Side-chain replacements in a nanobody modelled against an Oceanicaulis response regulator

Target, a response regulator (possibly a single domain of it) from an unclassified Oceanicaulis: MTQSILFVEDDATDRMFLKLSLDDSNLDVEASYCEDGVQALEYLRSHEPPDLIVTDLSMPGMDGVELTQTLKSDESYCGIPVLMLSTSNNRSDVRRFYGKAGNAYIRKPDSPDGYQMVLSEISRFWFSVAESGA

Starting binder, a 117-residue nanobody: EVQLVESGGGLVQTGGSLRLSCTASGSISSFRIMGWYRQVPGTQYELVAGITRGGSIDYEDSVKGRFTISRDNAKNTLYLQMNSLKPEDTGMYYCAGLPRGSDEYSWGQGTQVTVSS

Folding the sequences together gives this model.
């Protein structure tokens, strides 16, 4: 069964690294891409829910923590794991995300190989090991 | 080492079109990512359009719907079709790619695009 991930990432370079990493992988994942939290919410209203959501922190309009709070407060989406992928490792940002029921905060890698490793690990854990409410 | 050479820049009126070409001295299929970057003087390079070896494409938001990236592996050439050009598209455009097995991009020397009102 193909698993689905919604990526919320406003930076074109980072989206290209995600796409490259999936292209280079053997992961059976169907990926969709949104550029901010508002677009992500619009996407969710018109599509089947994804199995996993991976969001950046800093985005125009609705940031990743606000998106997380919105999703976790909505009965239709609260069971979907929400992961943060961010360049920030500031304790305040990390604590703020977990305080809104975020599921895992991950430091954004700085290379395509790093992205490939992160995608492999999150897919293994969330699609093979963890039980989610999605 | 594979060298990248851009061509096709020039002066064009607002609303006009240009087609940039980037020719590689070797196989472009050896690049994991190729792309077009631009720099307005005194600023950082920004990705305009990129393409992965597997064919996945993305664009910077301000050029979506106006620019199209493509490649021809047989000709070892990467293209950028730029339509509906605006003065804010003015800048130096660089072809760049990340070779397989490398952490460092290979860069061309750039081609100037100037859009007049």
């Amino acid at each position: 069964m193909t698993q689905s991930i919604l990526f919320v990432e406003d930076d074109a370079t980072d989206r290209m690294f995600l796409k490259l990493s999936l292209d280079d992988s053997n992961l059976d994942v169907e990926a969709s891409y949104c550029e901010d939290g508002v677009q992500a919410l619009e996407y969710l209203r018109s599509h089947e829910p994804p199995d996993l959501i991976v969001t950046d922190l800093s985005m125009p309009g609705m940031d990743g923590v606000e998106l997380t709070q919105t999703l976790k407060s909505d009965e239709s989406y609260c069971g979907i794991p929400v992961l943060m992928l961010s360049t920030s490792n500031n304790r305040s940002d990390v604590r703020r995300f977990y305080g809104k029921a975020g599921n895992a905060y991950i430091r954004k890698p700085d290379s395509p190989d790093g992205y490939q490793m992160v995608l492999s690990e999150i897919s293994r854990f969330w699609f093979s090991v963890a039980e989610s409410g999605a | 080492e594979v060298q990248l050479v851009e061509s096709g820049g020039g002066l064009v009126q607002t609303g006009g079109s240009l087609r940039l070409s980037c020719t590689a001295s070797g196989s472009i299929s050896s690049f994991r990512i190729m792309g077009w970057y631009r720099q307005v003087p005194g600023t950082q390079y920004e990705l305009v359009a990129g393409i992965t070896r597997g064919g996945s494409i993305d664009y910077e938001d301000s050029v979506k719907g106006r620019f199209t990236i493509s490649r021809d592996n047989a000709k070892n050439t990467l293209y950028l079709q730029m339509n509906s050009l605006k003065p804010e598209d003015t800048g130096m455009y660089y072809c760049a790619g990340l070779p397989r097995g490398s952490d460092e991009y290979s860069w061309g020397q750039g081609t100037q695009v100037t859009v007049s009102s």

The site was mostly helical. Target M16, F17 and L20 formed a hydrophobic patch bordered by basic R15 and K19 and acidic D23 and D24, with P112 and D113 nearby. All structures and binding outcomes here were computed, and none was measured experimentally. Numbering is sequential along each chain and follows no antibody scheme. Each design was built on, and compared with, the best so far, called the incumbent.

The complex bearing G50I was predicted to be far looser than the starting one. Binder G50, in CDR2, had only grazed target M16, and the variant gave no reliable binding geometry. There may have been too little room for a branched side chain.

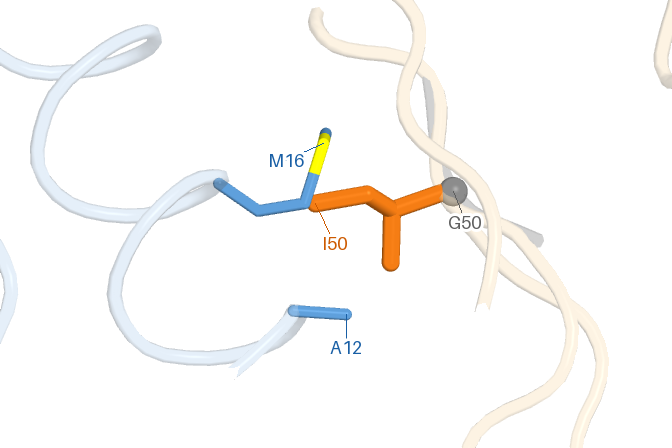
G50I laid onto the earlier pose near target A12 and M16, with the old side chain gray, the new one orange and target residues blue. These views use one predicted model apiece and draw its polar contacts as dashes; some don't hold up in repeat predictions, and the text doesn't count them.

Predicted binding after D58F/Y59K, both in CDR2, was far worse than that of the incumbent. Binder D58 had packed against target R15 and M16 and formed salt bridges with R15 and K19, whereas Y59 had little contact with A12 and R15. The variant could not be placed with confidence. Removing an acid and adding a base beside positive target residues was plausibly unfavorable, although the effects were not separated.

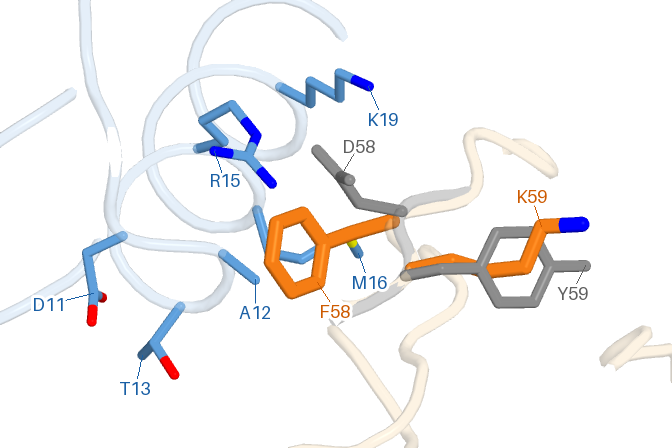
D58F/Y59K laid onto the earlier pose near target A12, R15, M16 and K19.

I33M, in CDR1, gave a large predicted improvement and became the incumbent. Isoleucine had packed against target F17 and L20, and methionine kept those contacts while also reaching M16. Binder L47, in the framework, gained contact with M16, and binder D103 gained hydrogen bonds to target S111 and the D113 backbone. The longer, flexible side chain probably fitted the hydrophobic patch better and let the binder settle more closely.

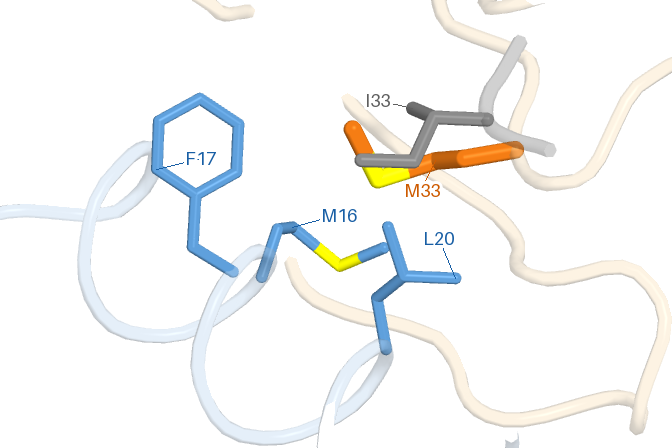
I33M with target M16, F17 and L20.

Once D103W was introduced in CDR3, the modelled interaction weakened. Tryptophan packed against target P112 and D113 and removed the like-charge pairing with D113, but gave up the hydrogen bonds to S111 and the D113 backbone. Those bonds apparently outweighed the added packing, which included a new contact between binder T52 and target K19.

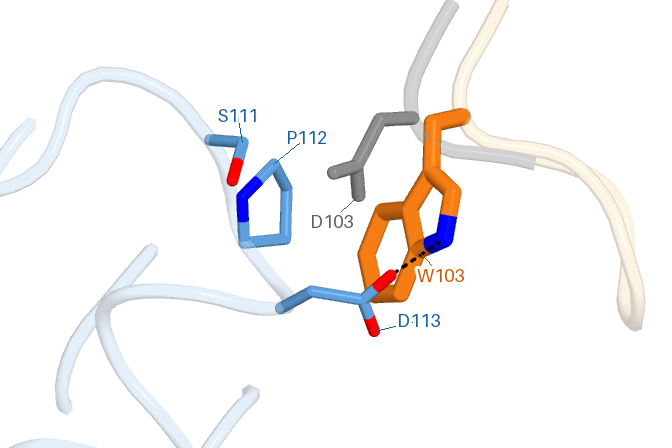
D103W with target S111, P112 and D113.

The binder was next altered by M33F, which loosened its predicted grip. Phenylalanine still met target M16 and L20 but lost F17, and a backbone hydrogen bond from binder Y59 to target R15 disappeared. A rigid ring seemed less able than methionine to follow the contour of the patch.

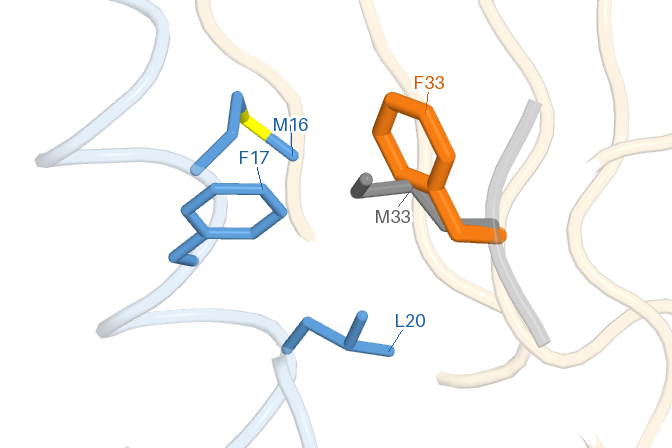
M33F with target M16, F17 and L20.

The D58V replacement severely compromised predicted affinity. No dependable pose was obtained. Valine cannot form the salt bridges that aspartate had made with target R15 and K19, and this single change suggested that they helped anchor the binder.

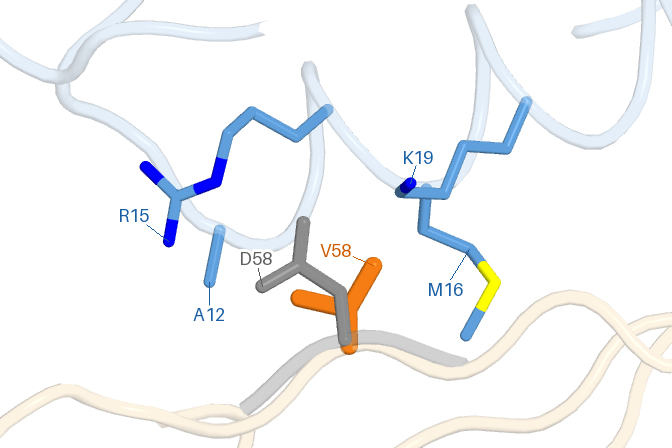
D58V with target A12, R15, M16 and K19.

With Y105H, in CDR3, the complex was expected to be much looser than with the incumbent. The tyrosine had made only marginal contact with target F17, yet the variant's placement was uncertain. The contacts did not explain so large an effect.

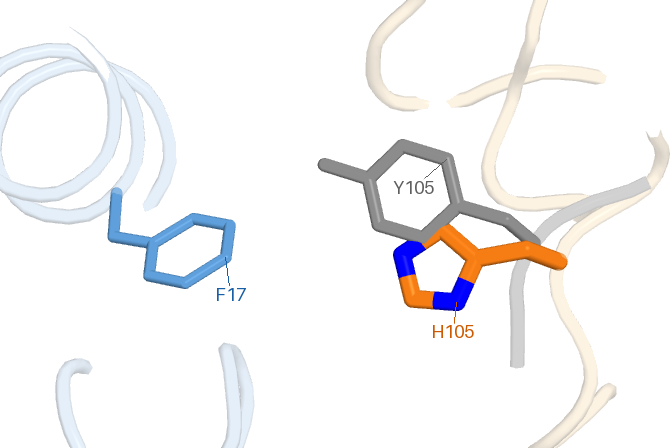
Y105H laid onto the earlier pose near target F17.

Computed binding after S56T, in CDR2, was worse than that of the incumbent. Like serine, threonine packed against target K19 and hydrogen-bonded to D23, but the neighboring binder residue I57 lost its backbone hydrogen bond to K19. The extra methyl group may have shifted the local backbone.

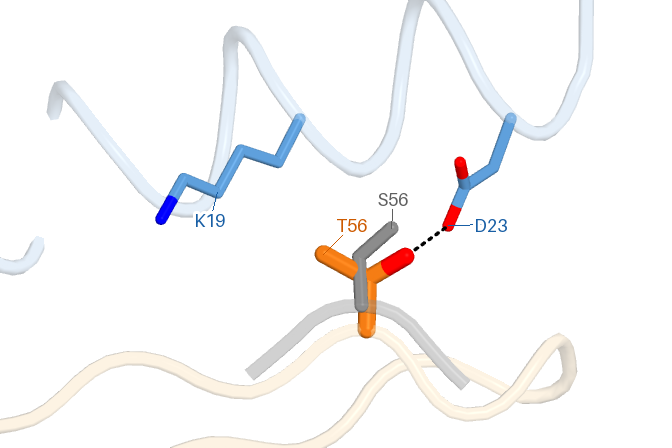
S56T with target K19 and D23.

T52Q/I57D, both in CDR2, was a large predicted regression. Binder T52 had packed against target L20 and hydrogen-bonded to D23, while I57 had bonded to K19 through its backbone. The model found no convincing arrangement for the variant. Glutamine may have been too long and polar beside L20, or aspartate may have unsettled the loop.

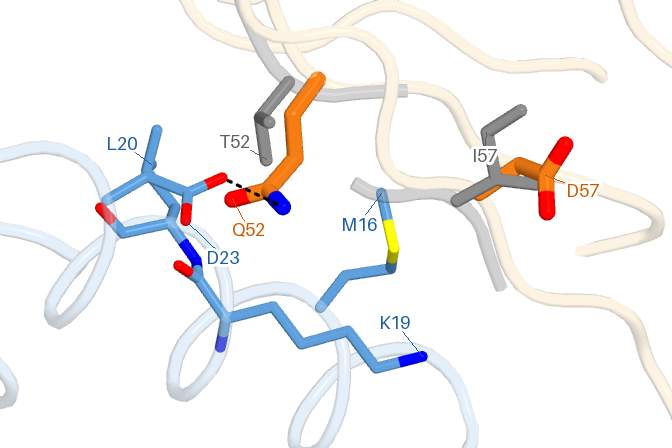
T52Q/I57D with target M16, K19, L20 and D23.

With R32K/D58Y in place, the predicted interaction weakened sharply. Binder R32, in CDR1, had formed salt bridges with target D24 and D113, and D58 with R15 and K19. The variant had no well-defined pose. Lysine kept its position's charge while tyrosine did not, so the loss of the acid could have sufficed, and the effect of R32K remained unknown.

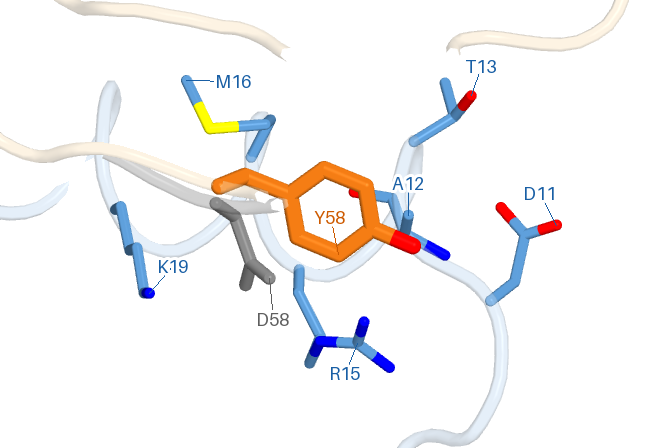
D58Y laid onto the earlier pose near target A12, R15, M16 and K19.

G50I was tried again, now alongside M33, and greatly loosened the modelled grip. The glancing contact between glycine and target M16 again gave way to an unresolved pose, consistent with a lack of space in either background.

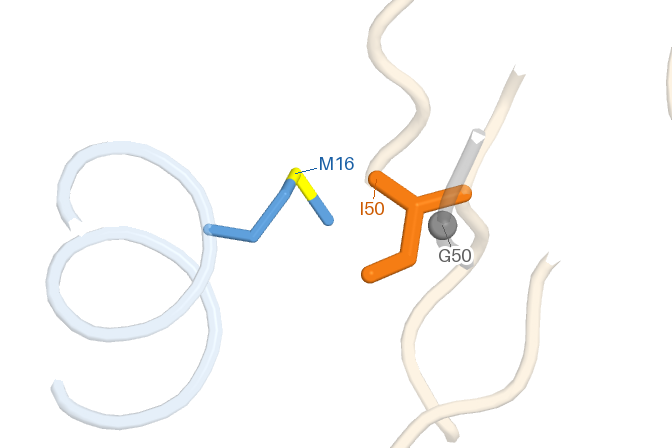
G50I with target M16.

The I57T replacement strongly reduced predicted affinity. No trustworthy complex emerged. Isoleucine had bonded to target K19 through its backbone, which threonine shares, so the contacts did not account for the result. A hydrophobic side chain here may have supported the shape of CDR2.

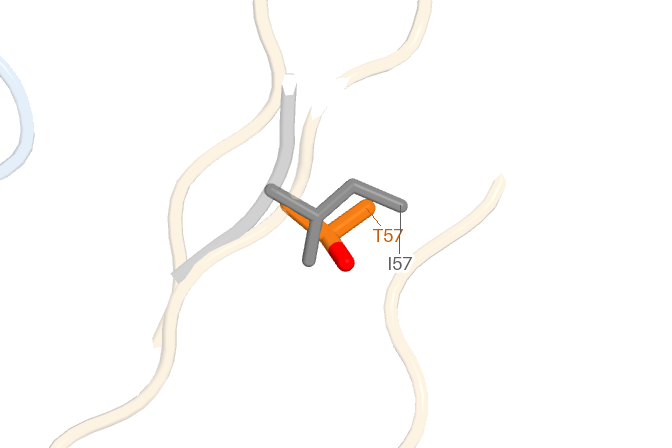
I57T laid onto the earlier pose, with no target residue close enough to be drawn.

The complex carrying D58L was predicted to be far looser than that of the incumbent. Its geometry could not be established. Leucine roughly resembles aspartate in shape but cannot pair with target R15 and K19, which again pointed to a need for negative charge.

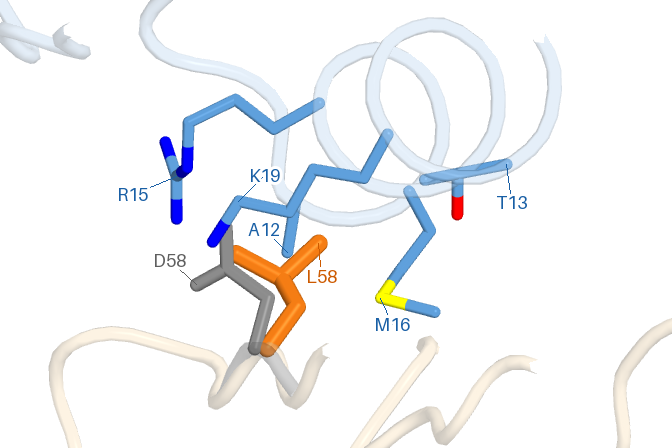
D58L laid onto the earlier pose near target A12, R15, M16 and K19.

Predicted binding after G54R, in CDR2, was better than that of the incumbent, and the replacement was carried forward with I33M. Glycine had scarcely reached target D23, whereas arginine packed against it and hydrogen-bonded to its backbone. A long, positive side chain appeared well suited to this acidic edge of the site.

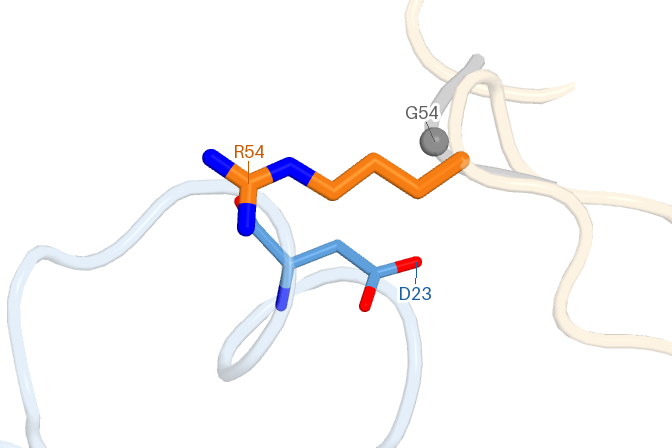
G54R with target D23.

D58E/D103R was a predicted step back from the new incumbent. Glutamate kept the salt bridges to target R15 and K19 and the packing against R15 and M16, and added contact with A12. Binder D103 had packed against target D113 despite their like charges, but arginine hardly reached it and formed no salt bridge. Elsewhere, binder T52 gained contact with M16, M33 lost F17, and Y59 lost its backbone hydrogen bond to R15. The longer acid may have displaced the binder, but the decline could not be assigned to either replacement.

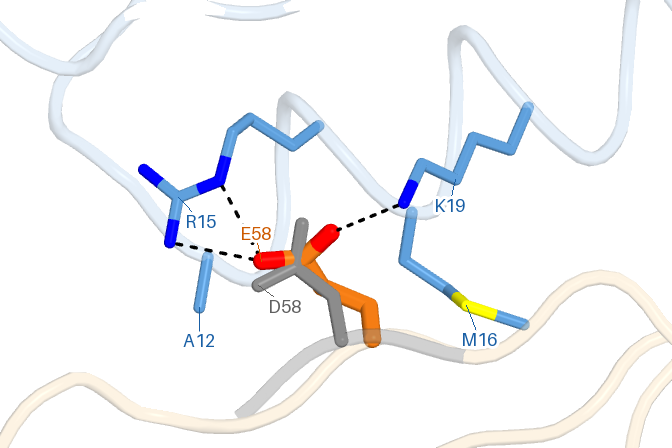
D58E with target A12, R15, M16 and K19.

When M33F was introduced alongside R54, the computed interaction weakened. As before, the ring kept target M16 and L20 but missed F17, and this time binder L47 lost contact with target A12. The recurring loss at F17 supported the inference that methionine fitted the patch better.

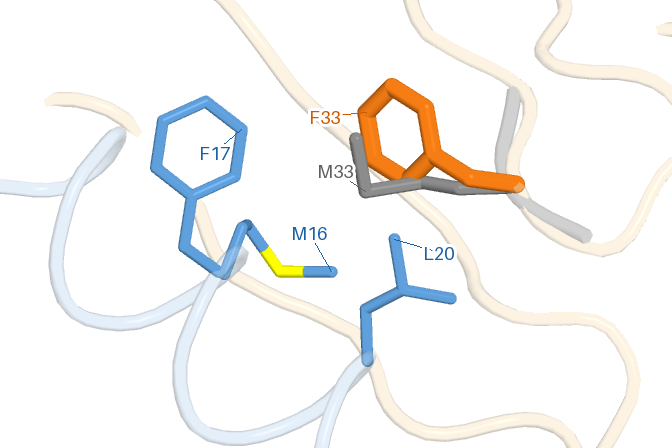
M33F with target M16, F17 and L20.

The binder was then altered by T52V/I57L, which tightened its predicted grip, and both replacements were kept. Valine gave up threonine's hydrogen bond to target D23 but packed against L20 and D23, and leucine preserved the backbone bond to K19. Binder S56 also lost its hydrogen bond to D23, while R53 and R54 gained bonds to that residue through their backbones. CDR2 seemed to have reseated around D23, although neither replacement could be credited alone.

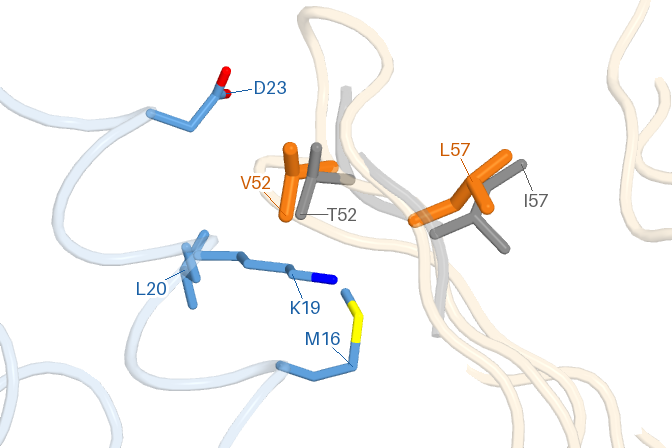
T52V/I57L with target M16, K19, L20 and D23.

This design, I33M/T52V/G54R/I57L, was the best overall. It had a confidently modelled interface, in which R54 also formed a salt bridge with target D23, and was predicted to bind far better than the starting nanobody.

Final binder: EVQLVESGGGLVQTGGSLRLSCTASGSISSFRMMGWYRQVPGTQYELVAGIVRRGSLDYEDSVKGRFTISRDNAKNTLYLQMNSLKPEDTGMYYCAGLPRGSDEYSWGQGTQVTVSS

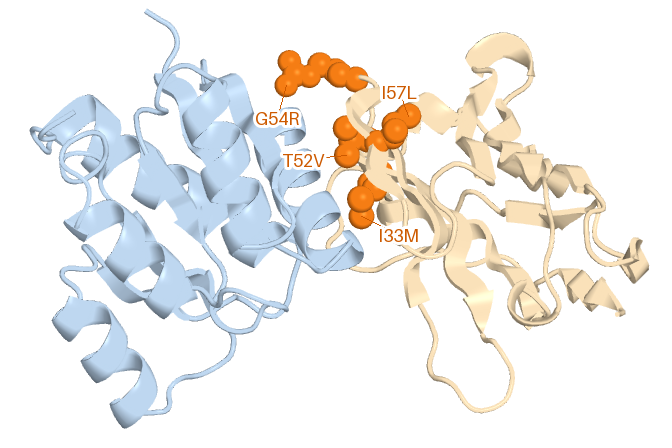
The final complex, with the target pale blue, the binder pale orange and the side chains that differ from the start shown as orange spheres.

For this target, the predictions favored a flexible hydrophobic side chain over M16, F17 and L20, flanked by complementary charges. At binder position 33, methionine did better than isoleucine or phenylalanine. They favored an acid at 58, facing target R15 and K19, where aspartate was the best supported, and arginine at 54, beside target D23. Binder R32 paired with target D24 and D113 but was never replaced alone. In CDR2, they favored valine at 52 together with leucine at 57, with backbone hydrogen bonds to target R15, K19 and D23.

The predictions argued against uncharged residues at binder position 58, bulk at 50, polar residues at 57 and threonine at 56. They also favored keeping D103 over tryptophan, despite the nearby acid on the target, and Y105 over histidine. The results at G50 and Y105 suggested that a residue with little target contact is not necessarily free to change.